Student: Which surface of the target, a GIY-YIG nuclease family protein from Staphylococcus pettenkoferi, does this nanobody cover?
The target is MLFFQKGMWHLYVLKLEYDYVYVGITSNLRKRIRNHFFGICAKITQKFMPFEVLDIIECRPIRAEAEQIEDNVTEHLFNTYGKDNVFGGKYCNTKK
The starting nanobody is EVQLVESGGGVVQPGGSLRLSCAASGSTFSSSSMAWYRQAPGKQRELVALILRTEIPYSADSVKGRFTISRVNAKDTVYLQMNSLRPEDTALYYCYMERYAGGETYDYWGQGTLVTVSS

Predicted complex (target, then binder):
Amino acid sequence: MLFFQKGMWHLYVLKLEYDYVYVGITSNLRKRIRNHFFGICAKITQKFMPFEVLDIIECRPIRAEAEQIEDNVTEHLFNTYGKDNVFGGKYCNTKK
Amino acid sequence: EVQLVESGGGVVQPGGSLRLSCAASGSTFSSSSMAWYRQAPGKQRELVALILRTEIPYSADSVKGRFTISRVNAKDTVYLQMNSLRPEDTALYYCYMERYAGGETYDYWGQGTLVTVSS
């Protein structure tokens, strides 16, 4: 049985075109960030390309806790950037 | 070389308060995200709170409303204000720092400061 890295979840925040912001979590930070910057993963970062990594932190909790942190950070960013300009967690709606 | 030095731990009665500090050496604090972890005897190390480089905070559900993380970049210091302390908060508290640069992460741990909550 292959052992996956436990406690290696990262939260990351990307600045996108048009002042949009994307919040995500991943168990493979280097690959996930690269894929966002090449436009080959999330639909929102294909539509609005990232140009800066604003924040990174390892979330040593299990994935469920990392998802909670992702949602909370996304909600906090609504106050800074406006709800319509932040994508992440349960708020990944692309109807703009 | 980055070193993290925690302070402010001690013995306190239930319902009491403590303020933990973690001072970072080096010039990378303001470009880093910070966290507090804790480990009680026989338990896994767990996240208590984090504060991003951009100053967005998060606290674990077990301490939400009681513990508040903050940072002062001019002092290269992160704080954990711990209120309404309970015996289950007894643990060794560790400062954690992570920086992202050049496509890589760099992470650092302090040696810990002991908090004991006992009646």

Tutor: It covers a strand running from target E52 to R60 and the helices on either side. CDR2 meets the strand and the helix bearing V73, H76 and L77, while CDR3 reaches across to L29 and R30. Numbering is sequential along each chain, not an antibody scheme. All structures and binding effects here are computed, not measured.

Student: Tighter or looser binding after L52W+E98L?

Tutor: Far looser, by prediction, with no reliable pose. Binder L52 in CDR2 lies against target L11, D55, I57 and V73, while E98 in CDR3 hydrogen-bonds to target H10 and the E58 backbone. Tryptophan may be too bulky, and a leucine side chain cannot make those bonds. We keep the starting design.

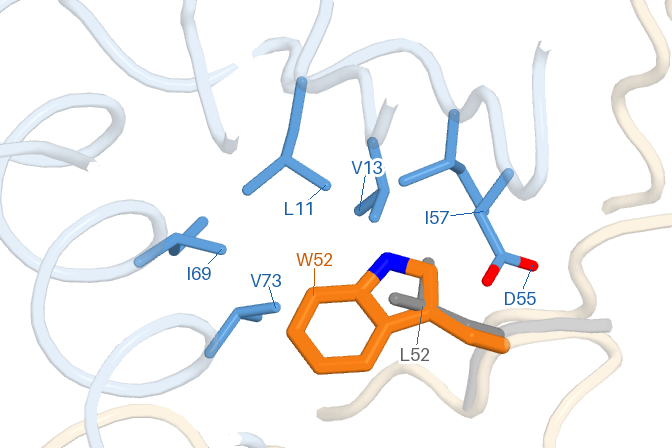
L52W overlaid on the earlier pose near target L11, D55, I57 and V73, with the old side chain gray, the new one orange and target residues blue. Only one of the repeated predictions is pictured each time, with dashes for its possible hydrogen bonds; the text goes by what most predictions agree on, which may be fewer bonds.

Student: True or false: I56V+T105V would boost the binder's affinity for the target.

Tutor: True, predicted affinity goes up. Binder V56 in CDR2 keeps the isoleucine's hydrophobic contacts with target V73, H76 and L77. In CDR3, T105 only grazes the target, whereas V105 rests against target I56. Trading a hydroxyl for a methyl plausibly suits that nonpolar neighbor, though neither mutation is tested alone. Both carry forward.

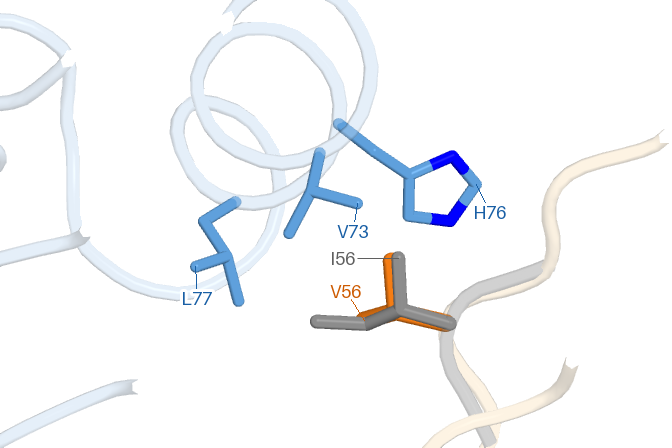
I56V beside target V73, H76 and L77.

Student: So if I introduce E55G+V56I, does binding go down?

Tutor: No, it holds about steady in the model. Binder position 55 has no lasting contact as glutamate or glycine, and I56 touches the same helix residues as V56. Either branched side chain seems acceptable here. The best design so far is unchanged.

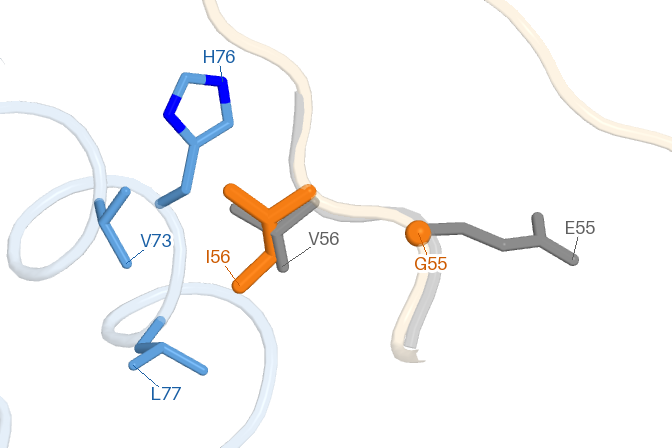
V56I and E55G, with target V73, H76 and L77.

Student: Tighter or looser with L52R+R99V?

Tutor: Much looser is the prediction, and the binder has no dependable placement. Its R99 in CDR3 only brushes target I56, but L52 sits against target L11 and D55. Arginine might seem a good partner for that aspartate, yet it probably pushes a long, charged group into mostly hydrophobic surroundings. Neither mutation is kept.

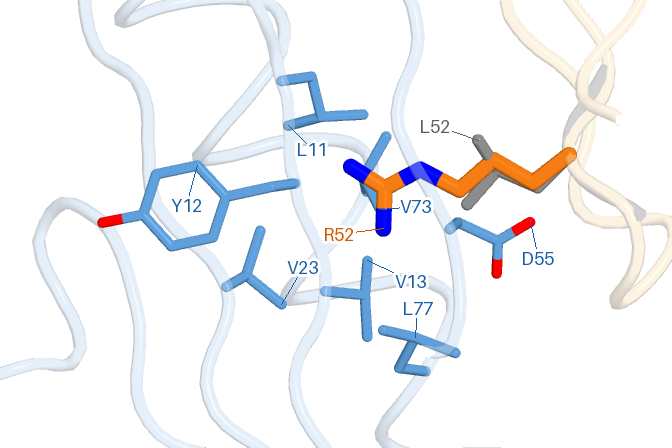
L52R overlaid on the earlier pose, near target L11, V13, D55 and V73.

Student: True or false: M34L+Y58D+Y100W would raise affinity.

Tutor: True, computed affinity rises. In CDR3, W100 keeps the tyrosine's contacts with target I33, V53 and I56 and also reaches L29 and R30, so the larger ring appears to cover this patch more fully. In CDR2, D58 hydrogen-bonds to target N72, which the tyrosine simply leaned against. CDR1 position 34 hardly meets the target either way. Binder E98 and D107 also no longer sit close to the like-charged target E58. The credit cannot be divided, and all three mutations join the best design so far.

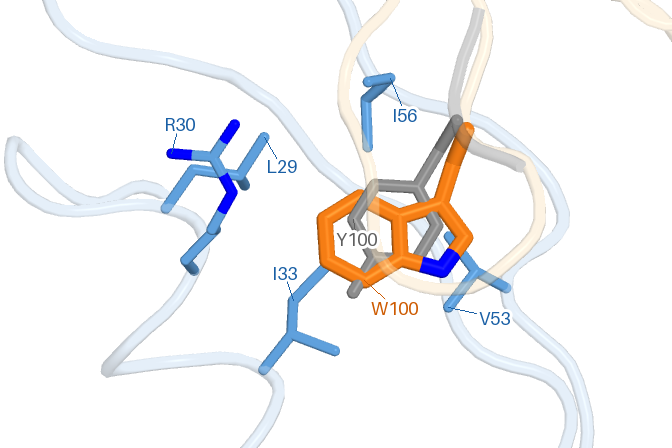
Y100W among target L29, R30, I33, V53 and I56.

Student: If I introduce Y96K+R99A, does binding go down?

Tutor: Yes, it is predicted to drop. Binder Y96 in CDR3 lies against target I57 and E58. Lysine forms a salt bridge with E58 but gives up the I57 contact, and framework Y37 loses its hydrogen bond to the E58 backbone. Position 99 stays marginal. An exposed salt bridge may be poor compensation for the ring, and we leave both mutations behind.

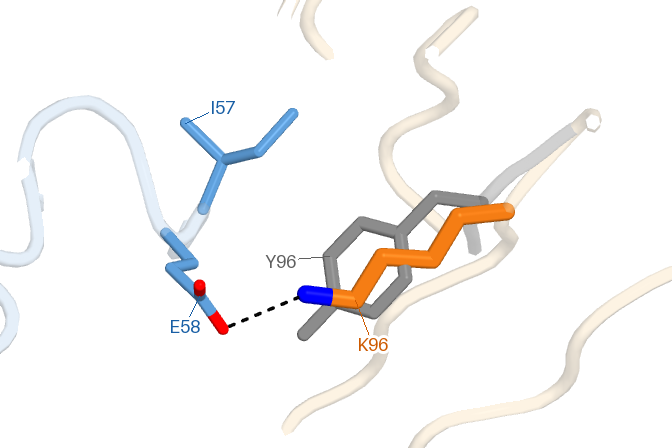
Y96K beside target I57 and E58.

Student: Tighter or looser after S33Q+D58Y?

Tutor: Far looser in the model, which finds no trustworthy pose. Binder S33 in CDR1 hydrogen-bonds to target D55 and the I56 backbone, and glutamine is probably too long for that spot. D58Y also removes the side chain that bonds to target N72, but earlier designs dock with that tyrosine, so I suspect S33Q more. Both are dropped.

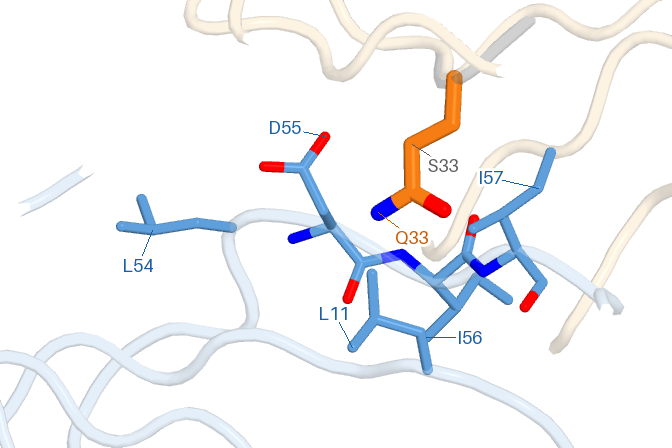
S33Q overlaid on the earlier pose, near target D55, I56 and I57.

Student: True or false: S33T+L52K would improve affinity.

Tutor: False; predicted affinity falls steeply, and no convincing complex emerges. Threonine keeps a hydroxyl at binder position 33 but adds a methyl close to the target strand. Lysine replaces the leucine lying against target D55 and may pay for burying its charge. Either could be responsible, and neither stays.

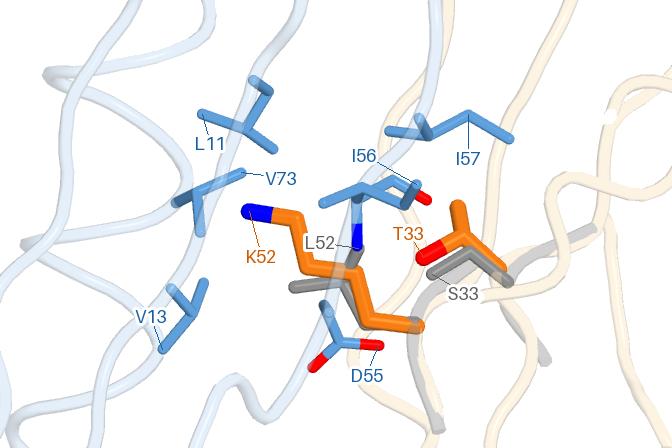
L52K and S33T overlaid on the earlier pose, near target L11, D55, I56 and I57.

Student: So if I introduce L52K+E98R, does binding go down?

Tutor: Yes, sharply, by prediction, again without a settled pose. Arginine at binder position 98 could in principle attract target E58, but it replaces a glutamate that bonds to that residue's backbone and to target H10. Because L52K comes along, the harm from E98R itself is unknown. The best design so far stands.

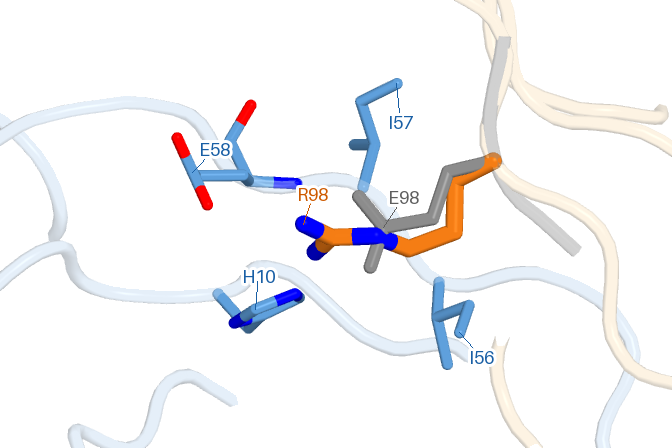
E98R overlaid on the earlier pose, near target H10, I56, I57 and E58.

Student: Tighter or looser with S31R+P57S?

Tutor: Tighter, the model says. Binder P57 in CDR2 scarcely meets target H76, whereas S57 hydrogen-bonds to it through the backbone. Serine has the amide hydrogen that proline lacks, and may also let the loop settle, since binder T54 now reaches target Y81. In CDR1, R31 just skims target L54, where serine had no lasting contact. The contacts point toward P57S without isolating it, and both carry forward.

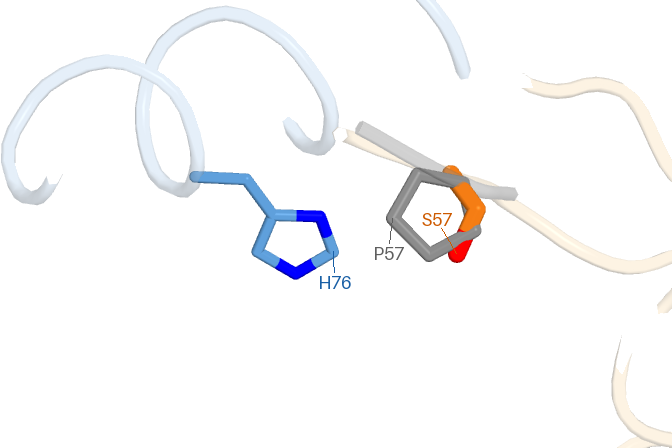
P57S beside target H76.

Student: True or false: R31L+V56Y would boost affinity.

Tutor: False; expected affinity goes down. Binder L31 loses the faint contact with target L54. Y56 gains target N72 and a backbone hydrogen bond to H76, but lets go of L77. The binder's S57 bond to H76 and T54 contact with Y81 also disappear, suggesting that the ring displaces CDR2. We keep R31 and V56.

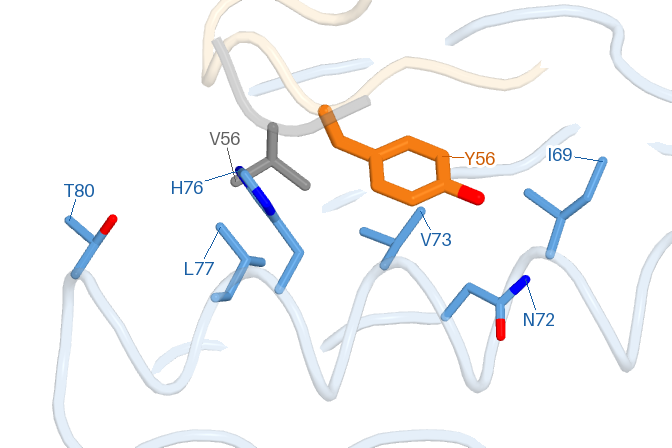
V56Y beside target N72, V73, H76 and L77.

Student: If I introduce V56I+R99F, does binding go down?

Tutor: Yes, modelled binding drops. Binder I56 meets the same helix residues as valine, and F99, like arginine, only grazes target I56. Elsewhere, binder S57 loses its bond to target H76, and T54 loses target Y81. V56I was in a neutral mutant earlier, so R99F or the altered CDR2 context may matter, but the mutated residues' own contacts don't explain the drop. Neither is adopted.

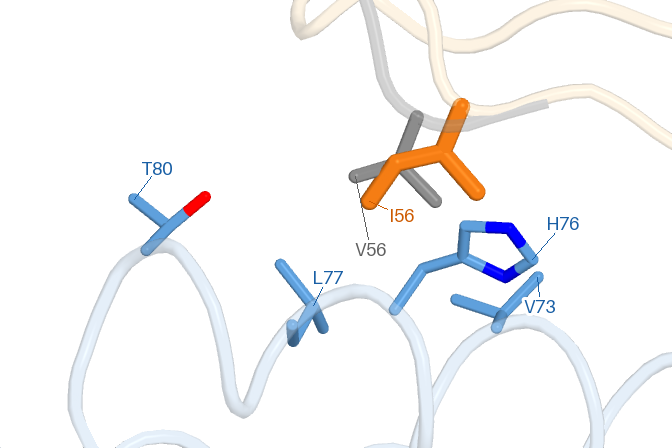
V56I beside target V73, H76, L77 and T80.

Student: Tighter or looser after S57I+Y96M?

Tutor: Looser, as computed. Binder I57 retains the backbone bond to target H76, so that bond doesn't require serine. M96 still touches target I57 but loses E58, and binder T54 parts from target Y81. As with lysine, a flexible chain at position 96 seems to cover the strand less well than tyrosine, though S57I may contribute. Both are set aside.

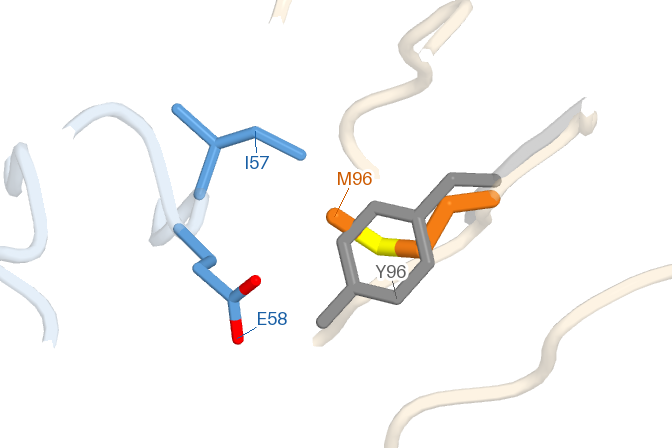
Y96M beside target I57 and E58.

Student: True or false: S32N+R53I would strengthen binding.

Tutor: False; predicted binding weakens greatly. Binder R53 in CDR2 lies along target L54 and D55 and hydrogen-bonds to the L54 backbone. Isoleucine keeps the backbone-mediated bond to D55 but loses L54 altogether, and its side chain cannot donate a hydrogen bond. That looks likelier to matter than N32 in CDR1 losing the serine's faint touch on target D55. Neither is kept.

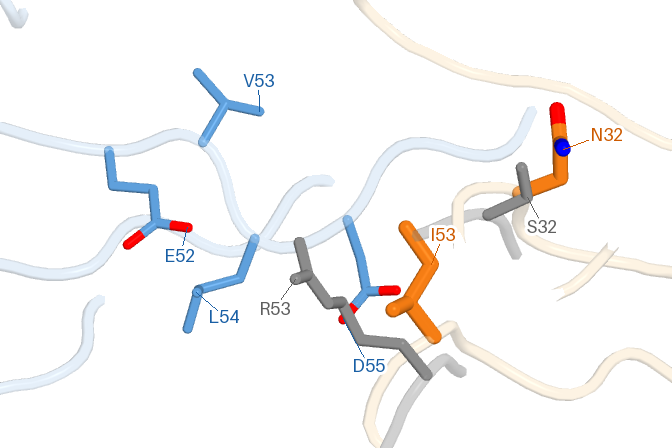
R53I and S32N, with target E52, V53, L54 and D55.

Student: So if I introduce L52A+V56A, does binding go down?

Tutor: Yes, predicted binding plunges, and the pose becomes uncertain. Binder L52 rests on target D55, and V56 on target V73, H76 and L77. Shrinking both probably leaves gaps between CDR2 and the target, so both original residues stay.

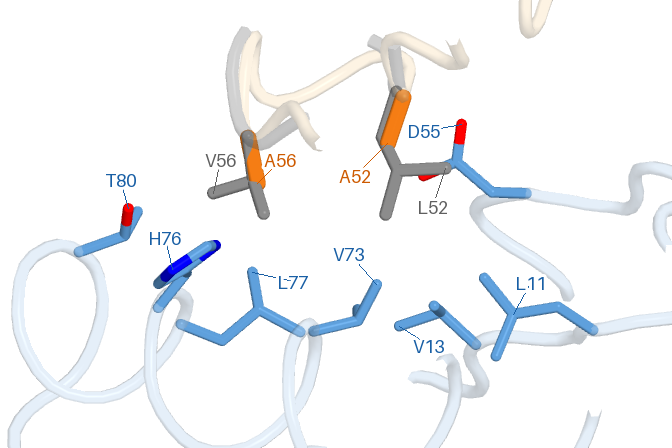
V56A and L52A overlaid on the earlier pose, near target D55, V73, H76 and L77.

Student: Tighter or looser with E98M+G103L?

Tutor: Much looser, by prediction. Binder M98 touches target H10, I56, I57 and E58 but makes neither of the glutamate's hydrogen bonds. In CDR3, G103 barely reaches target R30, while L103 finds target F37. Binder R31 gains a salt bridge to target E52, but S57 loses its bond to target H76. The added contacts apparently cannot replace the lost bonds, although removing glycine may also strain the loop. Both are dropped.

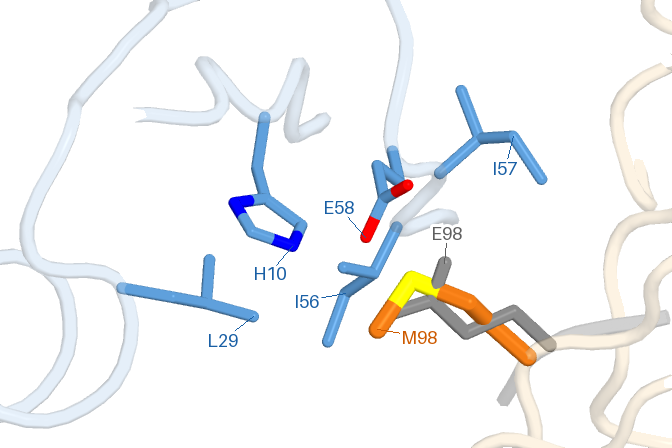
E98M among target H10, L29, I56, I57 and E58.

Student: Which design comes out best overall?

Tutor: The one carrying S31R+M34L+I56V+P57S+Y58D+Y100W+T105V. It is predicted to bind far better than the start, with a confidently modelled interface.
Its sequence is EVQLVESGGGVVQPGGSLRLSCAASGSTFSRSSLAWYRQAPGKQRELVALILRTEVSDSADSVKGRFTISRVNAKDTVYLQMNSLRPEDTALYYCYMERWAGGEVYDYWGQGTLVTVSS

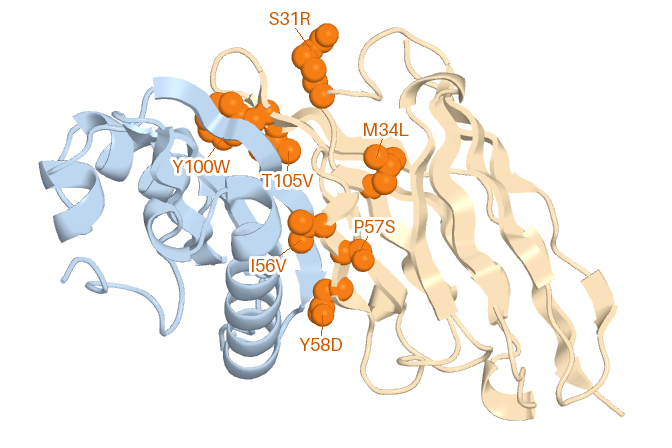
The final complex, with the target pale blue, the binder pale orange and side chains that differ from the start as orange spheres.

Student: What does this target want from a binder?

Tutor: Along the target strand, the predictions favor hydrogen-bonding side chains: a small S33 for target D55 and the I56 backbone, R53 for the L54 backbone, and E98 for H10 and the E58 backbone. They also favor aromatic Y96 over target I57 and E58, and a medium-sized hydrophobic L52. Every mutant replacing that leucine loses its pose, though each carries another mutation too.

Against the target's V73 helix, they favor a compact, branched residue such as valine at binder position 56, a non-proline at 57 whose backbone can bond to target H76, and D58 facing target N72. On the other side, they favor the broad ring of W100 over target L29, R30 and I33, with V105 against target I56.

They argue against positive charge or a big size change at binder position 52, enlarging 33, a ring at 56, and trading the hydrogen bonds of 53 or 98 for hydrophobic contact. Since the mutations come in groups, each of these preferences remains an inference.